Minibinder mutants against a Burkholderiales SPOR domain-containing protein

The target is a SPOR domain-containing protein from Burkholderiales: MQAKPRAGDEPGAPAAAITASPPVAVAPPSSPAVDTKGDDRASYLLQAGAYRSSSDAEGMKAKLALIGFEARVLTAEVNGQTMYRVRVGPYAQLDTMNRARARLAENGIEASVVRQR

The starting binder is: SPFIEYLRDNFLNGINALVREPTPRGKREFVEFLRMLFENGVFEEVTEDIIFSEKQRRVLEEMLRLYRASQ

The two are predicted to dock like this:
Amino acid sequence: MQAKPRAGDEPGAPAAAITASPPVAVAPPSSPAVDTKGDDRASYLLQAGAYRSSSDAEGMKAKLALIGFEARVLTAEVNGQTMYRVRVGPYAQLDTMNRARARLAENGIEASVVRQR
Amino acid sequence: SPFIEYLRDNFLNGINALVREPTPRGKREFVEFLRMLFENGVFEEVTEDIIFSEKQRRVLEEMLRLYRASQ
């Protein structure tokens, strides 16, 4: 197995390493709005943040709801550490995603863009 | 891989923290994180699905320069 991406490698880094928990596949149930083939790279996710506490993630989700975005909080556990991702999407079109990102930025939320494969 | 997704979360948290507030401590911490990714051969896997903003790209390029200089 690859070397230890945890421990020591991230003292004071953003987050602790993850254990290989079973994935909780809380994928969006819908295909992209454009109905491209499943593994098409047309799907985009806006990640508003990844938090170590559920309350911080729920706070961001509530903030997004106030400005008109429905977000999901996805959890993952690695090495006994839980991470809470707050995501909006998926978006099938780059233009639609970019408009959403711009609206988030207008409200002080710098979201990261991740392609969904 | 949940492990790669976790590293991507940390990568994004770190780069966005530097976009917001580029402190010397934050830069050193991110360079060490980059070192861990490269030493474990996972940098490409962590970053291949990220579509970087201009601000993120500029920060990443600076951090890669610092990483290379620290070798």

Nothing here is measured: all structures and all effects on binding are computed predictions.

E29L/D49E is predicted to be neutral for binding. Binder position 29, in helix 2, has no lasting contact with the target either way. In the binder's loop, the longer E49 keeps the backbone hydrogen bond to target R115 but loses D49's salt bridge to target R117, in a different pose. The starting binder remains the working design.

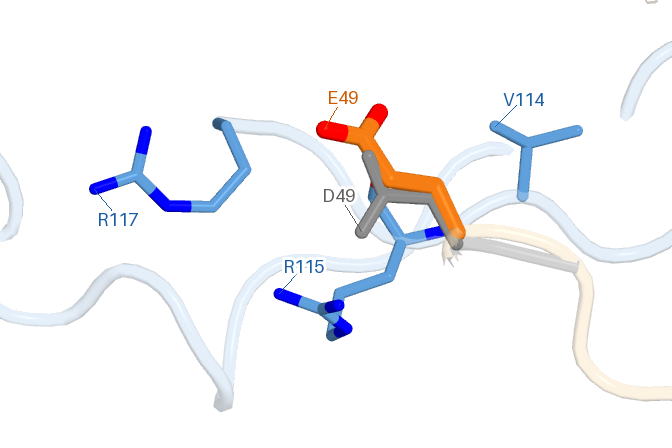
D49E beside target V114, R115 and R117, with the old side chain in gray, the new one in orange and target residues in blue. Dashes in these pictures mark polar contacts in a single prediction; a bond that most other predictions lack is treated as absent in the text.

Note on P2E/M36F/K55R: predicted binding goes down. The binder's new E2 grazes target E77 and V78, F36 gains contact with target A17, and R55 is as marginal at target E110 as K55 was. The pose shifts, bringing binder N16 and V19 against that same E110. These added contacts do not explain the decline, and the mutant is dropped.

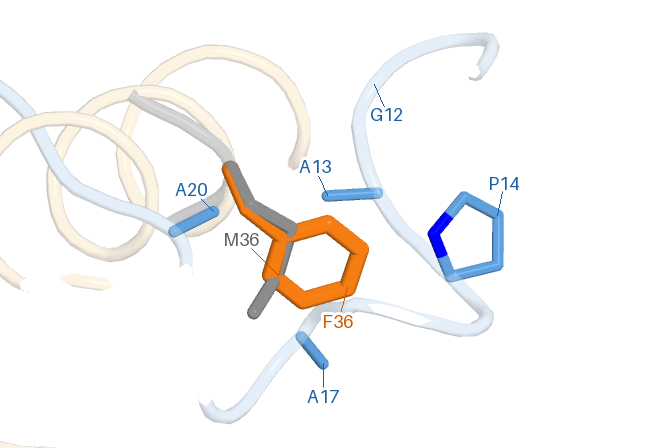
M36F with target G12, A13, P14, A17 and A20.

The L12A/Q56E mutant is expected to bind far less avidly than the working design. Binder L12, in helix 1, rests against target S112, and Q56, in helix 4, hydrogen-bonds to it. The mutant cannot be placed reliably on the target, so its contacts are unknown and neither mutation can be singled out.

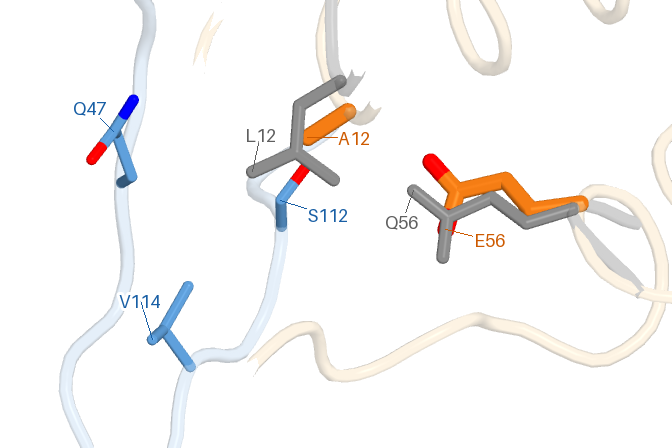
L12A/Q56E near target Q47, S112 and V114.

The P2F/E48D/Q56I mutant, modelled with the target, is seemingly a much weaker binder, again with no dependable placement. Binder P2 has no stable contact to lose, while E48 hydrogen-bonds through its backbone to target R115. An isoleucine at binder position 56 cannot make glutamine's side-chain hydrogen bond to target S112, which may contribute.

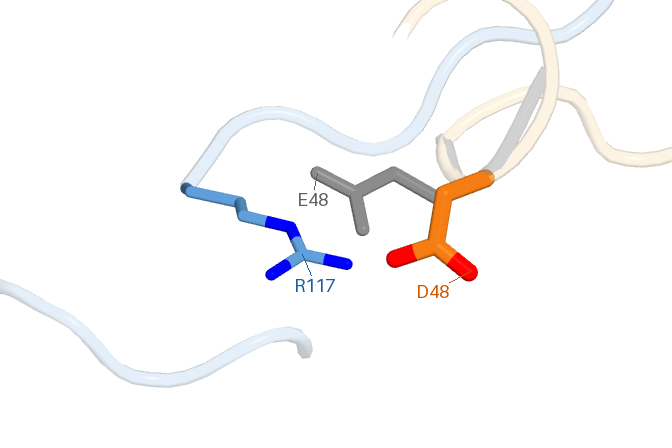
E48D near target R117.

In the P2E/R8M/N10Q mutant, the predicted interaction with the target is strengthened. All three mutations lie in binder helix 1, and the pose is different. E2 now hydrogen-bonds to the backbone of target E77. M8 lies against target V114 as R8 did, and an uncharged side chain plausibly suits that valine better. Q10 only brushes target R52 and M83, whereas N10 sat against target P14 and A15. The credit is shared, and this becomes the working design.

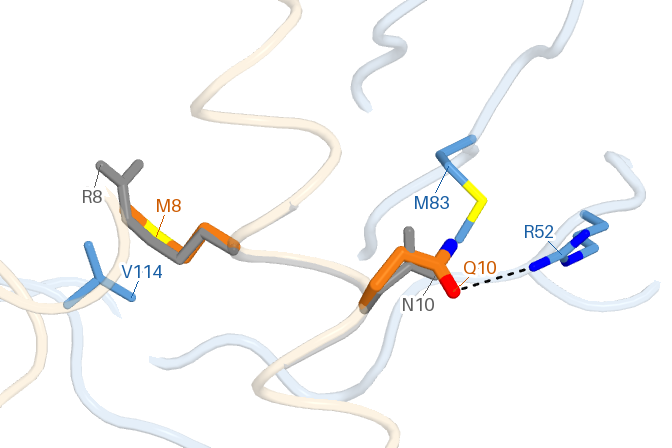
N10Q and R8M with target R52, M83 and V114.

L12A/A69V is predicted to be strongly unfavorable for binding. Binder position 69 stays clear of the target, but A12 hardly reaches target S112, which L12 covered. As the pose shifts, binder Y6, N13 and D49 lose packing against target Q81, A50 and R117 respectively, while binder N16 and V19 meet target E110. Both L12A mutants so far fare badly, suggesting that leucine's bulk helps seat helix 1.

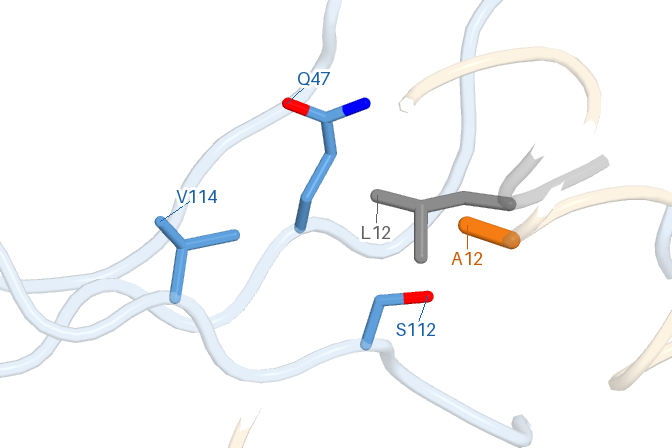
L12A with target Q47, S112 and V114.

Note on Y6N/D49K/I51L: predicted binding falls sharply. Binder Y6 spreads its ring across target V78, Q81 and M83 and hydrogen-bonds to Q81; the small N6 retains only V78 and bonds to target R85 instead. In the loop, K49 gives up the salt bridge to target R117, and L51 keeps contact with target Y44 and V113 but not R115. Losing the ring and adding a positive charge among arginines are both plausible causes.

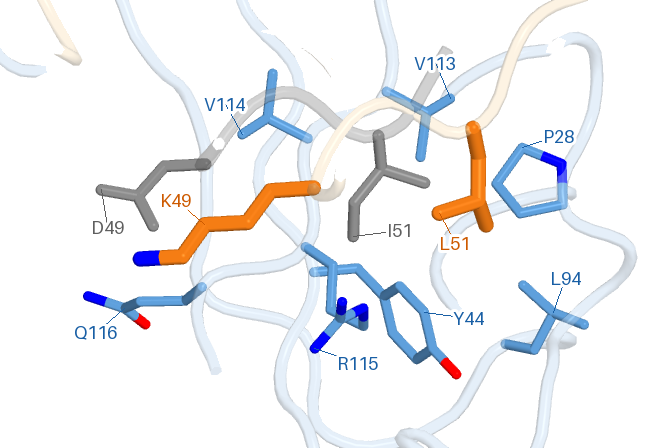
I51L and D49K with target Y44, V113, V114 and R115 among the surrounding residues.

The E5R/E48D mutant is expected to bind far less avidly than the working design. Binder E48 forms a salt bridge with target R117, and D48 preserves it. Binder E5 pairs with target R85, however, and R5 puts a like charge there. Repulsion is the likelier explanation, though the pose shifts and the shorter D48 may also matter.

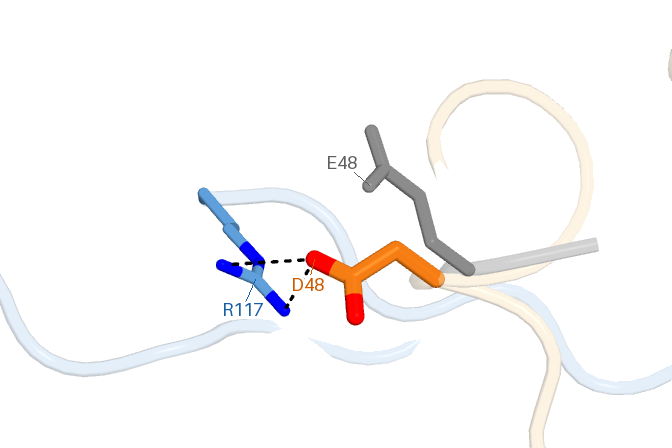
E48D beside target R117.

Modelled with the target, the D9K/D49L mutant appears to be a far weaker binder. Binder D9 hydrogen-bonds to target Q47, lies against A50 and M83, and forms a salt bridge with R85; binder D49 pairs with target R117. No trustworthy complex emerges for the mutant. Reversing one charge and removing the other probably suits this arginine-rich surface poorly.

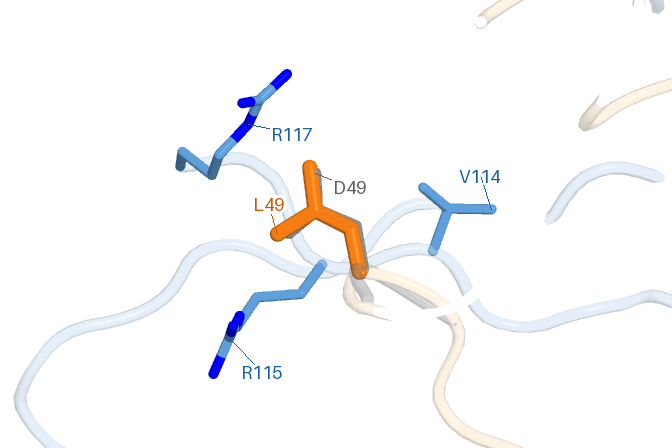
D49L near target V114, R115 and R117.

In the E2K/E5D mutant, the computed interaction is weakened. Binder K2 loses the hydrogen bond to the backbone of target E77 and merely skims E77 and V78. The shorter D5 scarcely reaches target R85, and binder N13 loses its packing against target A50 as the pose shifts. Lysine cannot accept a hydrogen bond as glutamate does, which may be part of the cost.

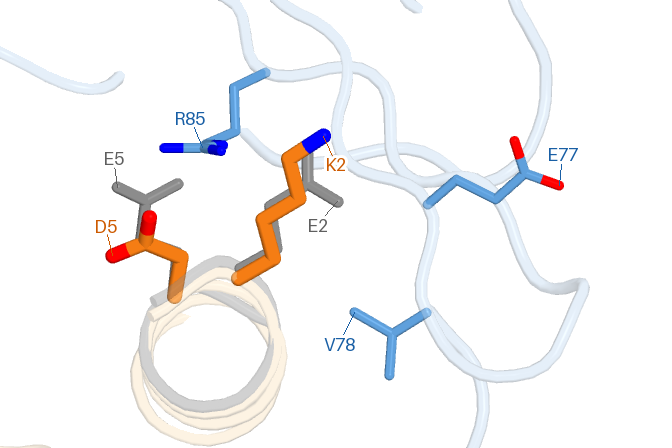
E2K/E5D with target E77, V78 and R85.

E2R/E48M/R68Q is predicted to be very unfavorable for binding. Binder R2 also lacks the bond to target E77, leaving a faint contact with target V78. The uncharged M48 cannot form E48's salt bridge to target R117, and binder position 68 stays out of the interface. Trading away both acids is the probable problem.

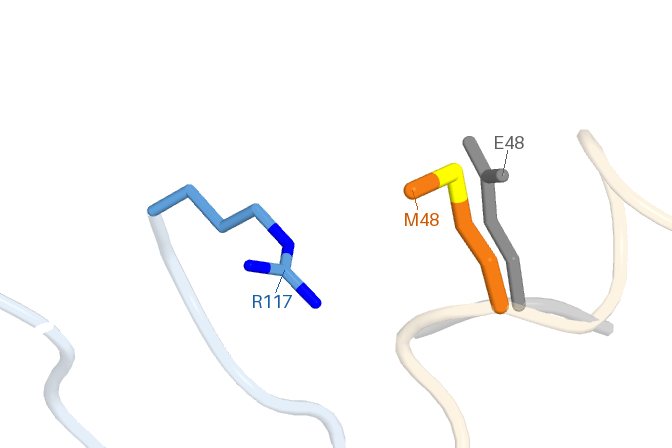
E48M beside target R117.

Note on N13Y/I51V: modelled binding drops steeply. Binder N13 hydrogen-bonds to the backbone of target A50, whereas the bulky Y13 lies along target P5, R6 and A7 and bonds to the backbone of R6. Binder V51 keeps I51's contacts with target Y44 and V113 but not R115. The shifted pose also costs contacts at binder Y6, D49 and Q56, suggesting that tyrosine does not fit the asparagine's site.

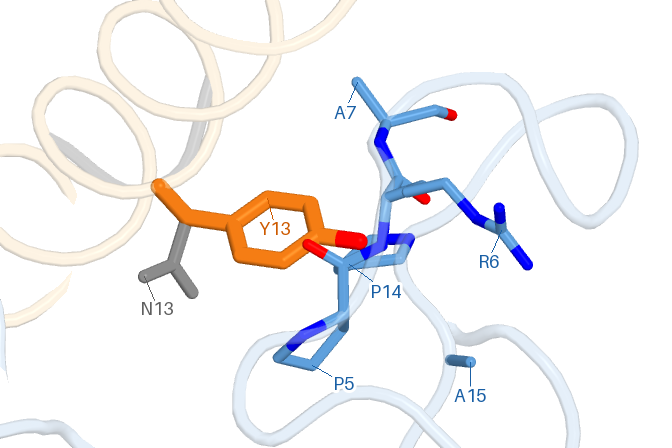
N13Y with target P5, R6, A7, P14 and A15.

The E2Y/I51E/A69Y mutant is expected to bind much less avidly than the working design. Binder Y2 skims target T75 through V78 without the hydrogen bond to E77, and Y69 stays off the target. Binder E51 keeps the backbone bond to target V113 but leaves target Y44. A carboxylate may be poorly suited to a spot beside valine and tyrosine, although the mutations are not separated.

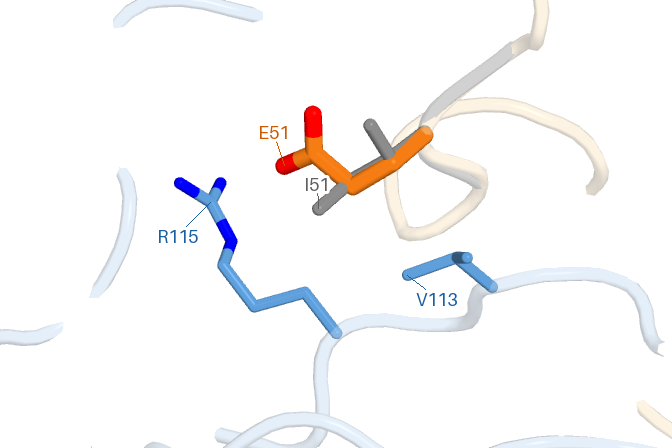
I51E beside target V113 and R115.

The F3I/Q56E mutant, modelled with the target, is seemingly a stronger binder. Binder I3 takes over F3's contact with target V78, and E56 retains the hydrogen bond to target S112, with a shift in pose. A carboxylate is a good acceptor for a serine hydroxyl, but such similar contacts do not reveal which mutation helps. Since Q56E is tolerated here, L12A looks the likelier culprit in L12A/Q56E. This becomes the working design.

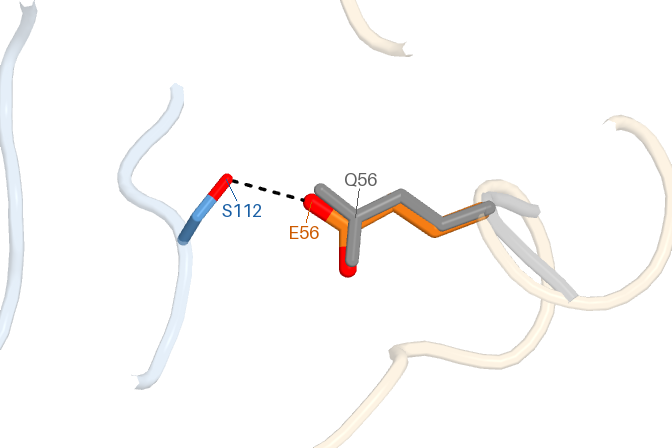
Q56E beside target S112.

In the E5Q/I51V mutant, the predicted interaction is strengthened. Binder Q5 loses E5's salt bridge and backbone hydrogen bond to target R85, and only grazes target A76, R85 and R87. Binder V51 keeps its packing and backbone bond with target V113 but lets go of target Y44. The pose shifts, and the contacts do not account for the gain. The salt bridge at binder position 5 appears dispensable, and N13Y now looks more responsible for the N13Y/I51V result. Both mutations enter the working design.

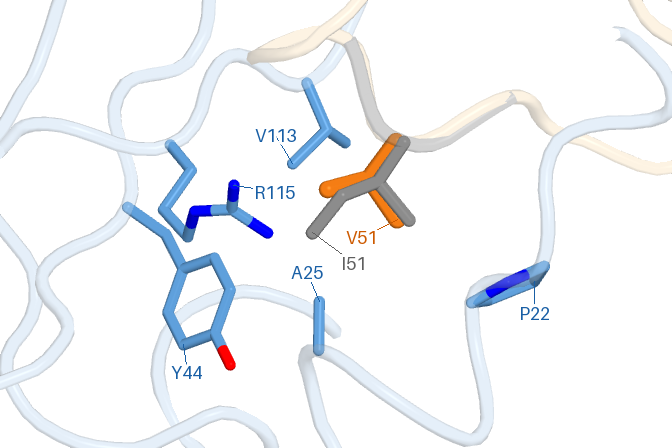
I51V with target P22, A25, Y44, V113 and R115.

I3T/V51I/L64R is predicted to be neutral for binding. Binder T3 still meets target V78, I51 picks up contacts with target Y44 and R115, and binder position 64 remains away from the target. The extra contacts bring no evident net benefit, and the working design stands.

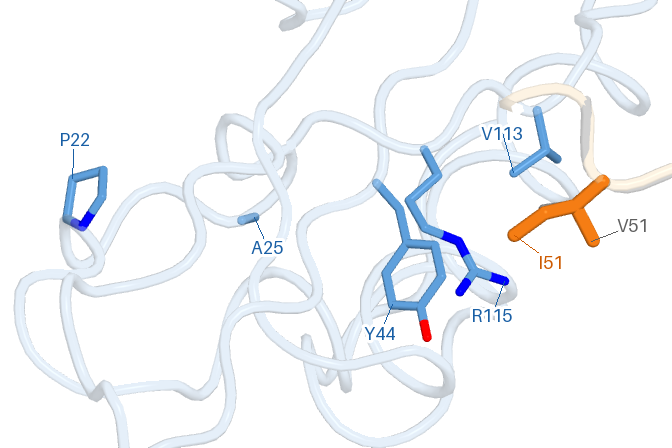
V51I with target P22, A25, Y44, V113 and R115.

The best design overall carries P2E/F3I/E5Q/R8M/N10Q/I51V/Q56E. It has a confidently modelled interface and is predicted to bind far better than the starting binder. Its sequence is: SEIIQYLMDQFLNGINALVREPTPRGKREFVEFLRMLFENGVFEEVTEDIVFSEKERRVLEEMLRLYRASQ

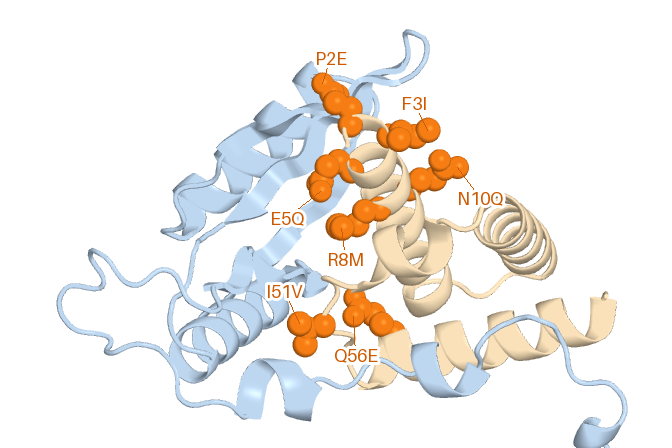
The final complex, with the target in pale blue, the binder in pale orange and side chains that differ from the start as orange spheres.

The predictions favor a binder that lays helix 1 across the target's strands and pairs its loop backbone, at positions 49 and 51, with target R115 and V113. Most of the evidence comes from combined mutations, so individual preferences are inferred. In helix 1, they favor E2 bonding to the backbone of target E77, an aromatic Y6 over target V78, Q81 and M83, and an acidic D9 at target Q47 and R85. Nonpolar M8 and L12 cover target V114 and S112, and a compact N13 bonds to the backbone of target A50. Binder N16 and E56 supply hydrogen bonds to target S112, and the acidic E48 and D49 face target R117.

There is latitude at binder position 3, where F, I and T all meet target V78, at position 5, where neutral glutamine serves, and at position 51, where valine or isoleucine fits. The predictions disfavor positive charges at binder positions 2, 5, 9 and 49, shrinking Y6 or L12, enlarging N13, placing a charge at 51, and making 48 or 56 nonpolar.